The target is the CoA-binding protein from Phaeovulum veldkampii.

Target sequence: MEPNDNILRGALDGAHVVAIVGLSPNPARPSYQVAQFWQGWGARIVPVNPGHAGELILGEQVWPDLAAIPAQTAVDTLDIFRRSEAVPDIVDQALVHLPQLAVIWMQLGIRHPQAAGRARARGLLVIEDRCPKIEAARLWFPGQPPTNYEV

Starting minibinder: RLAERFGVDDEAGREALRSLFPSVDPRVYEFLTEEERALLAHFEELSPEERRELVKIMRAAYARSEAARQ

The predicted pose of the binder on its target:
């Protein structure tokens, strides 16, 4: 189920409000660097991390879970920085609480075929084991190697 | 039109390029117009919609730089 490059370009161009599960306040962490990428890409980030709920990360309030995101927030993209074992619950909560959701990214090393199948059955694009920051560079700036993100 | 509000600052613009588009060859900066350089230098002041426009500008500038290598 690997999306082709045109599908990936569409997913990246359509990302306007990106919920990031597992976003760390530590600037050295991949989740923080990818959040900066999303902001530079012209998306609003919506951080989700129960350990930092109520704090600010990159100028945005952190929510404890997907259910806590205000109902009028039109999250269209979900970016998951949690171990594969945590993915099924995150996907199930996203399907309940994010009615505008169109795209799910599971970051490098994160795969869950069964949860991805459930989301795809609901019409979502699911991208496993890939980083939107790395894919954007590959798709539009192919002369440069990906940097700053280690698996 | 946004570029009319911002002066050109090559030092800030090159730093923004390195920070925001680390995968882009720094020489792409030479393919930007003065207006585009001003937008890049003042990235922090841009709205999300304006940032999406800057991304399109950078894609086009990169394409021009690649065509020049041909």
């Amino acid at each position: 189920m690997e999306p082709n490059d045109n599908i990936l370009r569409g997913a990246l161009d359509g990302a306007h409000v990106v919920a990031i599960v597992g976003l760390s306040p530590n600037p050295a962490r991949p989740s923080y660097q990818v959040a900066q990428f999303w902001q530079g890409w012209g998306a609003r980030i919506v951080p989700v991390n129960p350990g930092h709920a109520g704090e600010l990360i990159l100028g945005e309030q952190v929510w404890p879970d997907l259910a806590a995101i205000p109902a009028q927030t039109a999250v269209d993209t979900l970016d998951i920085f949690r171990r594969s074992e945590a993915v099924p619950d995150i996907v199930d909560q996203a399907l309940v609480h994010l009615p505008q959701l169109a795209v799910i990214w599971m970051q490098l090393g994160i795969r869950h075929p069964q949860a991805a199948g459930r989301a795809r059955a609901r019409g979502l694009l699911v991208i496993e084991d890939r980083c939107p920051k790395i894919e954007a560079a590959r798709l539009w700036f192919p002369g440069q190697p990906p940097t700053n993100y280690e698996v | 039109r946004l570029a009319e509000r911002f002066g050109v600052d090559d030092e800030a613009g090159r730093e923004a390029l390195r920070s925001l588009f680390p995968s882009v060859d720094p020489r792409v900066y030479e393919f930007l117009t003065e207006e585009e350089r001003a937008l890049l230098a003042h990235f922090e002041e841009l709205s999300p919609e304006e940032r999406r426009e800057l991304v399109k500008i950078m894609r086009a500038a990169y394409a021009r730089s690649e065509a020049a290598r041909q």

All structures and binding effects described here are computed predictions, and none has been measured.

## Step 1: R51M and Y62L

Benchmarked against the starting design, our first baseline, the R51M/Y62L variant ranks far lower for predicted binding. Both mutations sit in the binder's helix 4, where R51 hydrogen-bonds to the backbone of target Q39. Binder Y62 packs against target W140, F141 and P142 and hydrogen-bonds to the G143 backbone. Neither new side chain can donate a hydrogen bond, which may be why no reliable pose emerges. Both mutations are dropped.

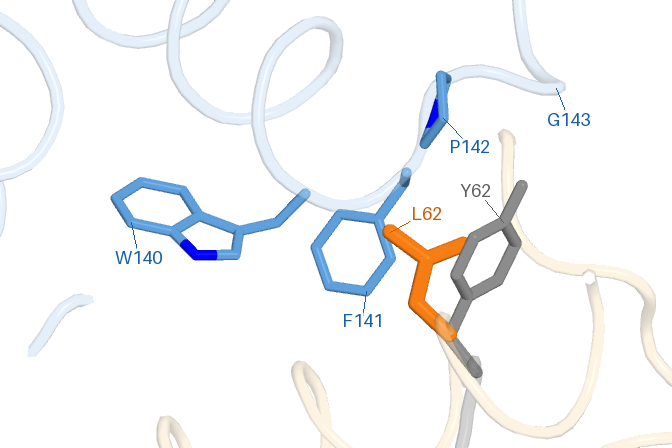
Y62L overlaid on the baseline pose near target W140, F141, P142 and G143, with the old side chain gray, the new one orange and target residues blue. Each close-up shows one of several predicted models, with close polar atoms joined by dashes; some don't hold up in repeat predictions, and the text doesn't count them.

## Step 2: D25L and F43V

The D25L/F43V form is predicted to perform about on a par with the baseline. In a binder loop, L25 packs against target Q144, which D25 only grazed, and binder Y62 also reaches Q144. Meanwhile, shrinking F43 in helix 3 loses its contact with target G40, and binder R59 stops packing on target W41. The gains and losses may cancel, and the baseline stays.

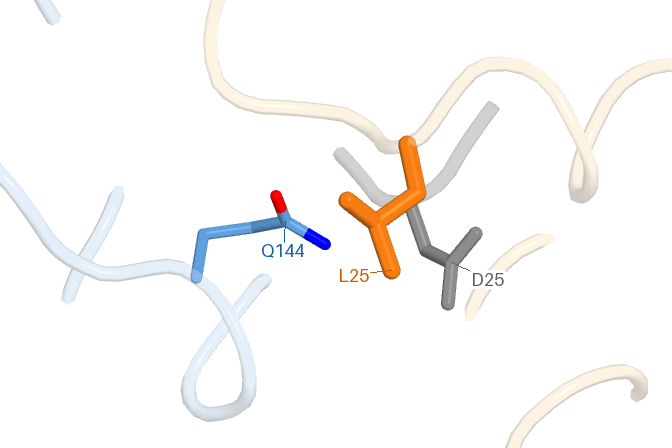
D25L beside target Q144.

## Step 3: Y62I

In the Y62I variant, predicted recognition of the target is far poorer than in the baseline, with no dependable pose. Here the tyrosine is replaced on its own. Isoleucine is hydrophobic, but it has neither a flat ring to lay against target W140, F141 and P142 nor a hydroxyl for the nearby backbone. Greasiness alone seems insufficient, so Y62 stays.

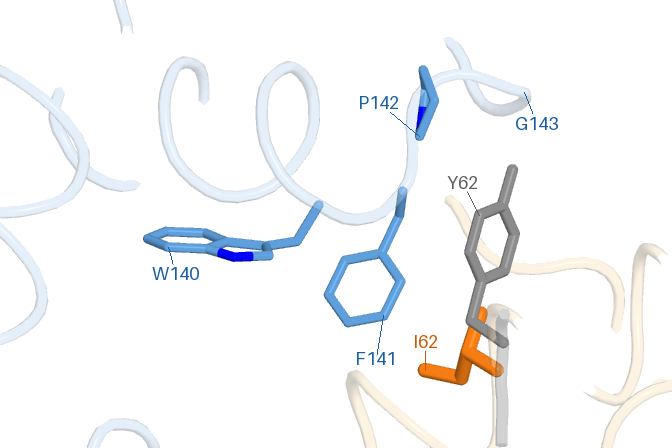
Y62I overlaid on the baseline pose, with target W140, F141, P142 and G143.

## Step 4: F21Y and R52F

F21Y with R52F makes for a much worse predicted binder, and both are discarded. The binder's loop residue F21 packs on target F141, while R52 in helix 4 lies against target H16 and G42 and hydrogen-bonds to the G42 backbone. The variant cannot be placed reliably. An added hydroxyl at a nonpolar contact could be responsible, as could losing arginine's hydrogen bond.

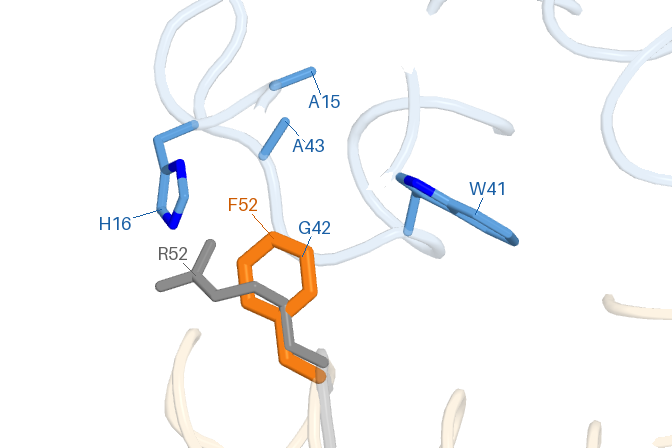
R52F overlaid on the baseline pose, with target A15, H16, W41, G42 and A43.

## Step 5: S23F and V24F

Were the binder to take on S23F and V24F, the expected result would be a large loss of binding. In the baseline loop, V24 packs on target F141, and S23 just brushes target A137, F141 and Q144. Two adjacent phenylalanines may be more than this space can hold, and no convincing pose is found. The loop stays as it is.

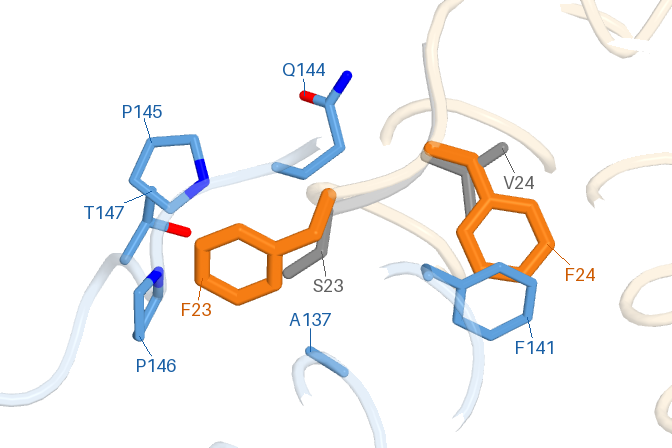
S23F and V24F overlaid on the baseline pose, with target A137, F141 and Q144 through T147.

## Step 6: R52Y and V55A

R52Y with V55A is predicted to weaken binding sharply, so neither is kept. Tyrosine probably cannot reproduce the way the binder's flexible R52 reaches the backbone of target G42. A turn along helix 4, alanine offers less surface to target W41 than V55 does. With no trustworthy pose, the two effects cannot be separated.

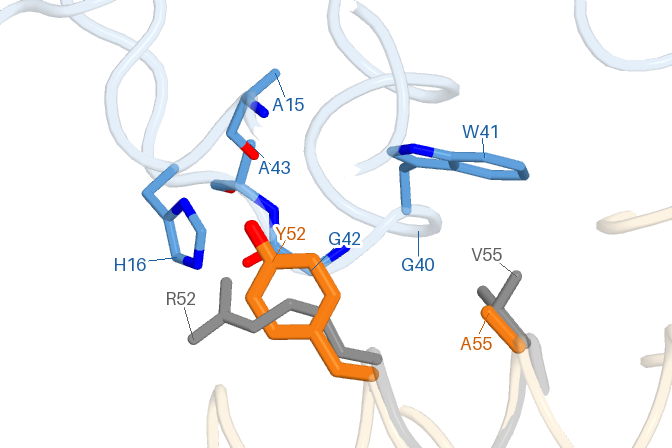
R52Y and V55A overlaid on the baseline pose, with target A15, H16 and G40 through A43.

## Step 7: P48N

Benchmarked against the baseline, the P48N variant ranks higher for predicted binding and becomes the new baseline. This helix 4 position packs on target G42 both before and after, so the contacts don't explain the gain. One possibility is that removing proline's ring lets the backbone settle more comfortably.

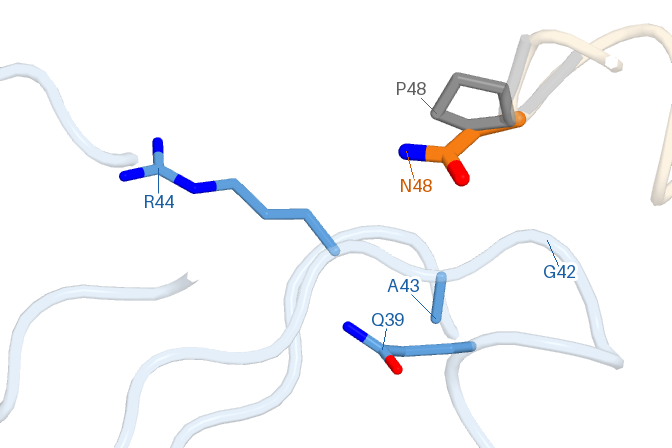
P48N with target Q39, G42, A43 and R44.

## Step 8: G7P and R59K

The G7P/R59K form is predicted to perform better than the baseline, and both mutations carry forward. In helix 4, K59 does the same job as R59, forming a salt bridge with target D13 and packing on target W41 and W140. Lysine retains the positive tip and hydrocarbon stem that suit an acid beside aromatic rings.

Binder M58 also regains a contact with target F141 that it had in the starting design. Position 7 makes no lasting target contact either way, though proline could stiffen its loop. Neither mutation can take the credit alone.

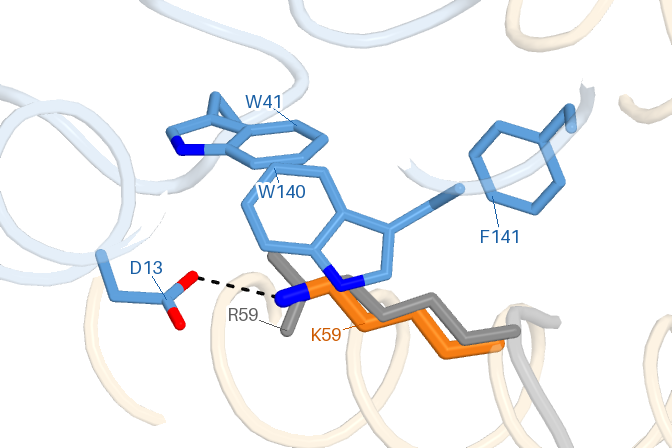
R59K with target D13, W41, W140 and F141.

## Step 9: P26E

In the P26E variant, predicted recognition is about equal to the baseline's. Neither proline nor glutamate at this position in the binder's helix 2 makes steady contact with the target, which plausibly explains why the added charge matters so little. P26 is retained.

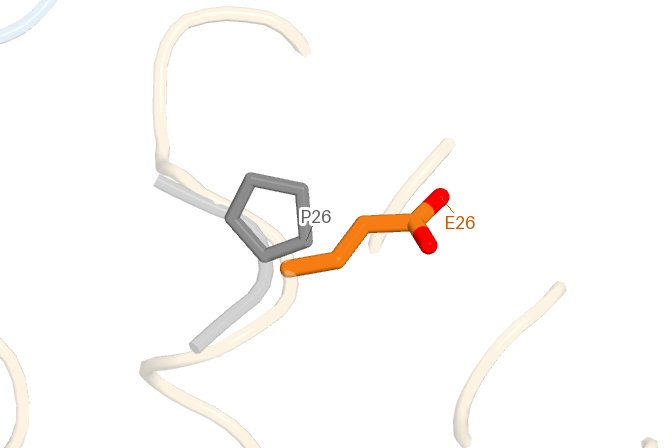
P26E, with no target residue close enough to draw.

## Step 10: P22H and Y62H

P22H with Y62H makes for a far worse predicted binder, and the baseline stands. The pose shifts, and binder loop position 22 now grazes target K133 instead of T147. Binder H62 still packs on target F141, but it loses the packing on W140 and P142, and its hydrogen bond moves from the G143 backbone to that of P142. The smaller, more polar ring seems to cover this patch poorly, although losing the proline may also contribute.

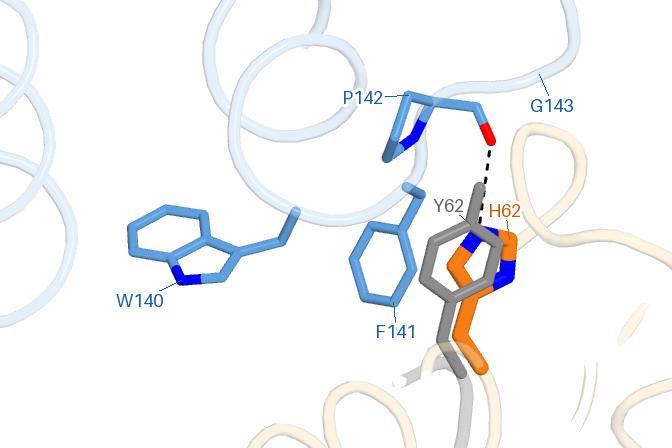
Y62H with target W140, F141, P142 and G143.

## Step 11: D25P and F43W

Were the binder to take on D25P and F43W, the predicted result would be improved binding, so this pair joins the baseline. P25 lightly touches target Q144, where D25 has no steady contact in the preceding design. Despite its size, W43 only skims target G40, on which F43 packed, while binder R51 adds packing on target G42. A stiffer loop or a better-seated helix 4 might help, but the contacts don't settle which mutation matters.

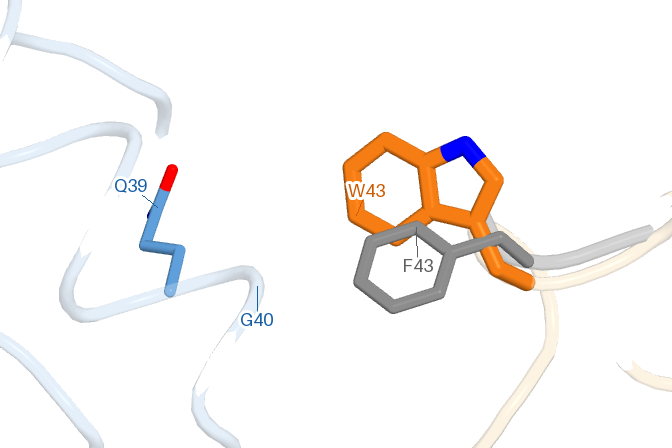
F43W with target Q39 and G40.

## Step 12: F21Y and R51N

F21Y with R51N is predicted to weaken binding greatly, and both are dropped. Binder Y21 still packs on target F141. N51 keeps the hydrogen bond to the backbone of target Q39, but packs on G40 instead of G42, and binder W43 now rests against target Q39 and G40.

Farther along helix 4, K59 loses its packing on target W41, and Y62 loses target W140. Perhaps the shorter asparagine holds its bond at the expense of those tryptophan contacts. F21Y also appeared in step 4, however, and remains a suspect.

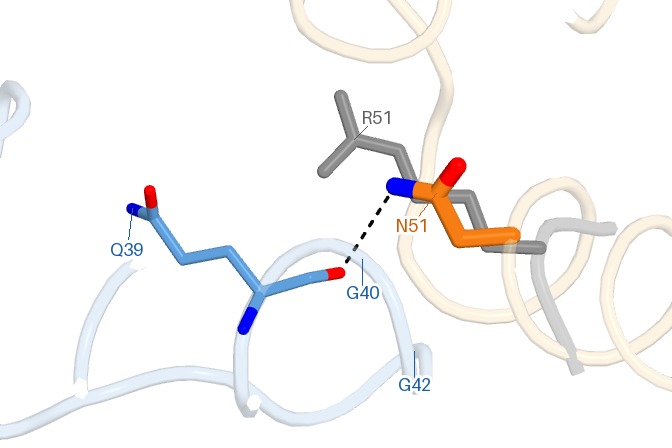
R51N with target Q39, G40 and G42.

## Step 13: V55M

Benchmarked against the baseline, the V55M variant ranks lower for predicted binding, so valine stays. Both side chains pack on target W41 from helix 4, leaving no lost contact to blame. Compact valine may simply fit the ring better than a longer, more flexible methionine.

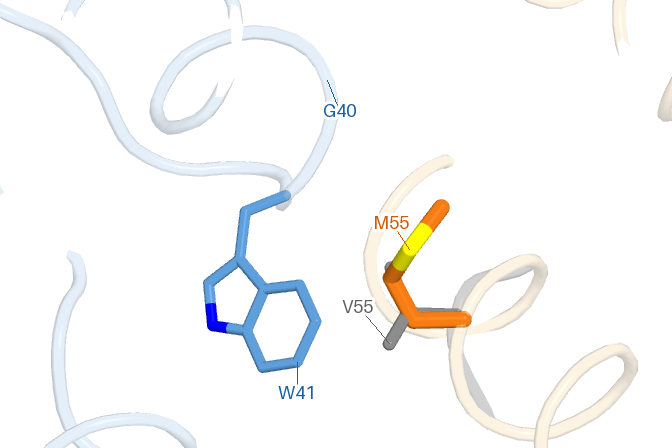
V55M with target G40 and W41.

## Step 14: S23Y and R52Y

The S23Y/R52Y form is predicted to perform far worse than the baseline and is set aside. Binder S23 lightly touches target A137, F141 and Q144 through P146, so a tyrosine there may be crowded. R52Y again removes the arginine that packs on target H16 and bonds to the G42 backbone. No reliable pose results, and either mutation could be responsible.

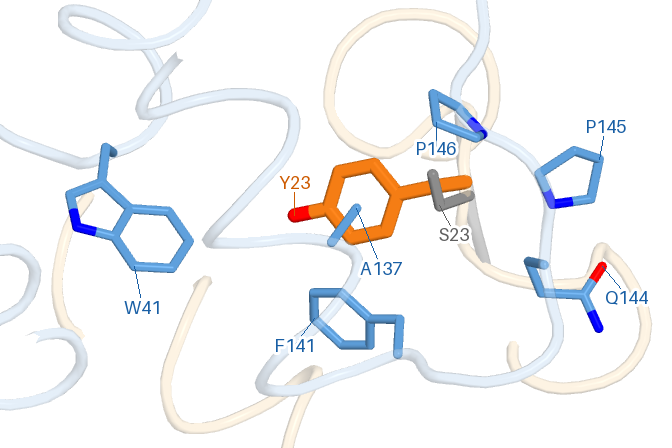
S23Y overlaid on the baseline pose, with target W41, A137, F141 and Q144 through P146.

## Step 15: P22E

In the P22E variant, predicted recognition is far poorer than in the baseline, and the pose becomes uncertain. Binder P22 only grazes target T147, which hardly explains such a loss. More likely, proline shapes the loop that presents binder F21 and V24 to target F141. P22 stays.

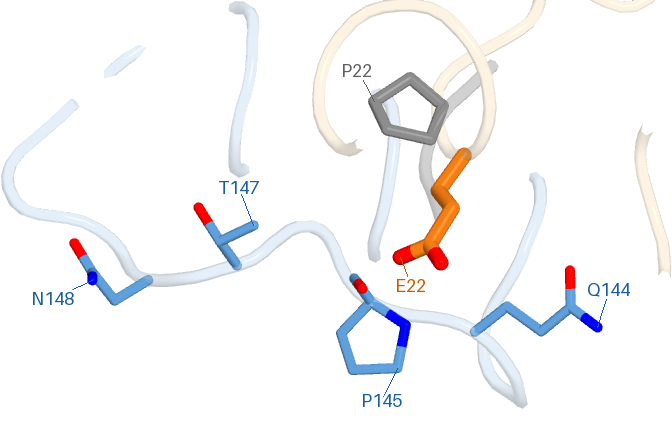
P22E with target Q144, P145, T147 and N148.

## Step 16: P22Y and R52T

P22Y with R52T makes for a much worse predicted binder, with no credible pose, and neither is adopted. Tyrosine gives up the proline's backbone constraint near target T147, and threonine is probably too short to replace R52 against target H16 and G42. Step 15 suggests that losing P22 could be enough by itself.

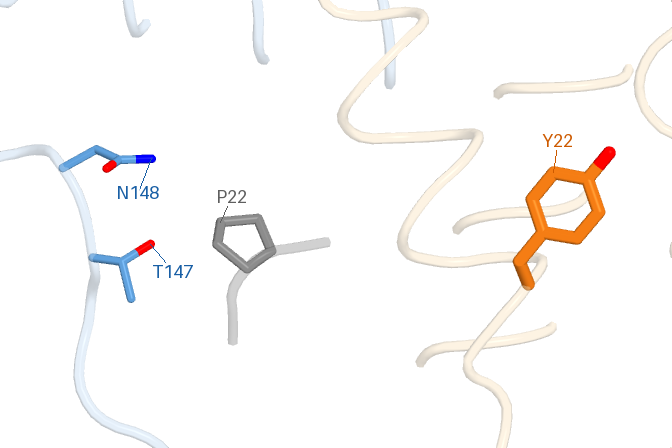
P22Y overlaid on the baseline pose, with target T147 and N148.

## What this target wants

The best design is the step 11 baseline, carrying G7P, D25P, F43W, P48N and R59K. It is predicted to bind far better than the start, and its interface is modelled with confidence.

Final sequence: RLAERFPVDDEAGREALRSLFPSVPPRVYEFLTEEERALLAHWEELSNEERRELVKIMKAAYARSEAARQ

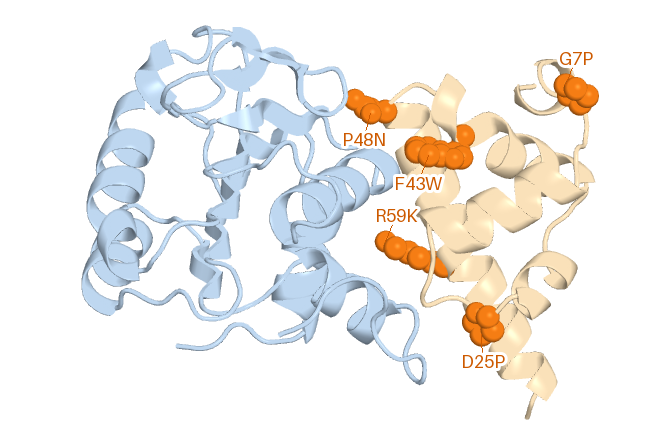
The final complex, with the target pale blue, the binder pale orange and side chains that differ from the start as orange spheres.

The predictions favor a binder whose helix 4 carries most of the interface. Position 62 suits tyrosine, which covers target W140, F141 and P142 and, in the final model, hydrogen-bonds to the P142 backbone. Position 59 suits a long, positive side chain that pairs with target D13 while lying on W41 and W140. Valine is preferred to methionine at 55, against target W41, and asparagine to proline at 48, against target G42. Arginines at 51 and 52 supply hydrogen bonds to the backbones of target Q39 and G42, though neither was replaced on its own.

In the binder's loop, the predictions favor keeping F21 and V24 on target F141, with proline at 22 and a small residue at 23. They argue against replacing P22 or Y62 and, on evidence from paired mutations only, against tyrosine at 21, aromatics at 23 or 52, and phenylalanine at 24. Binder positions 25, 26 and 43 appear more tolerant of change.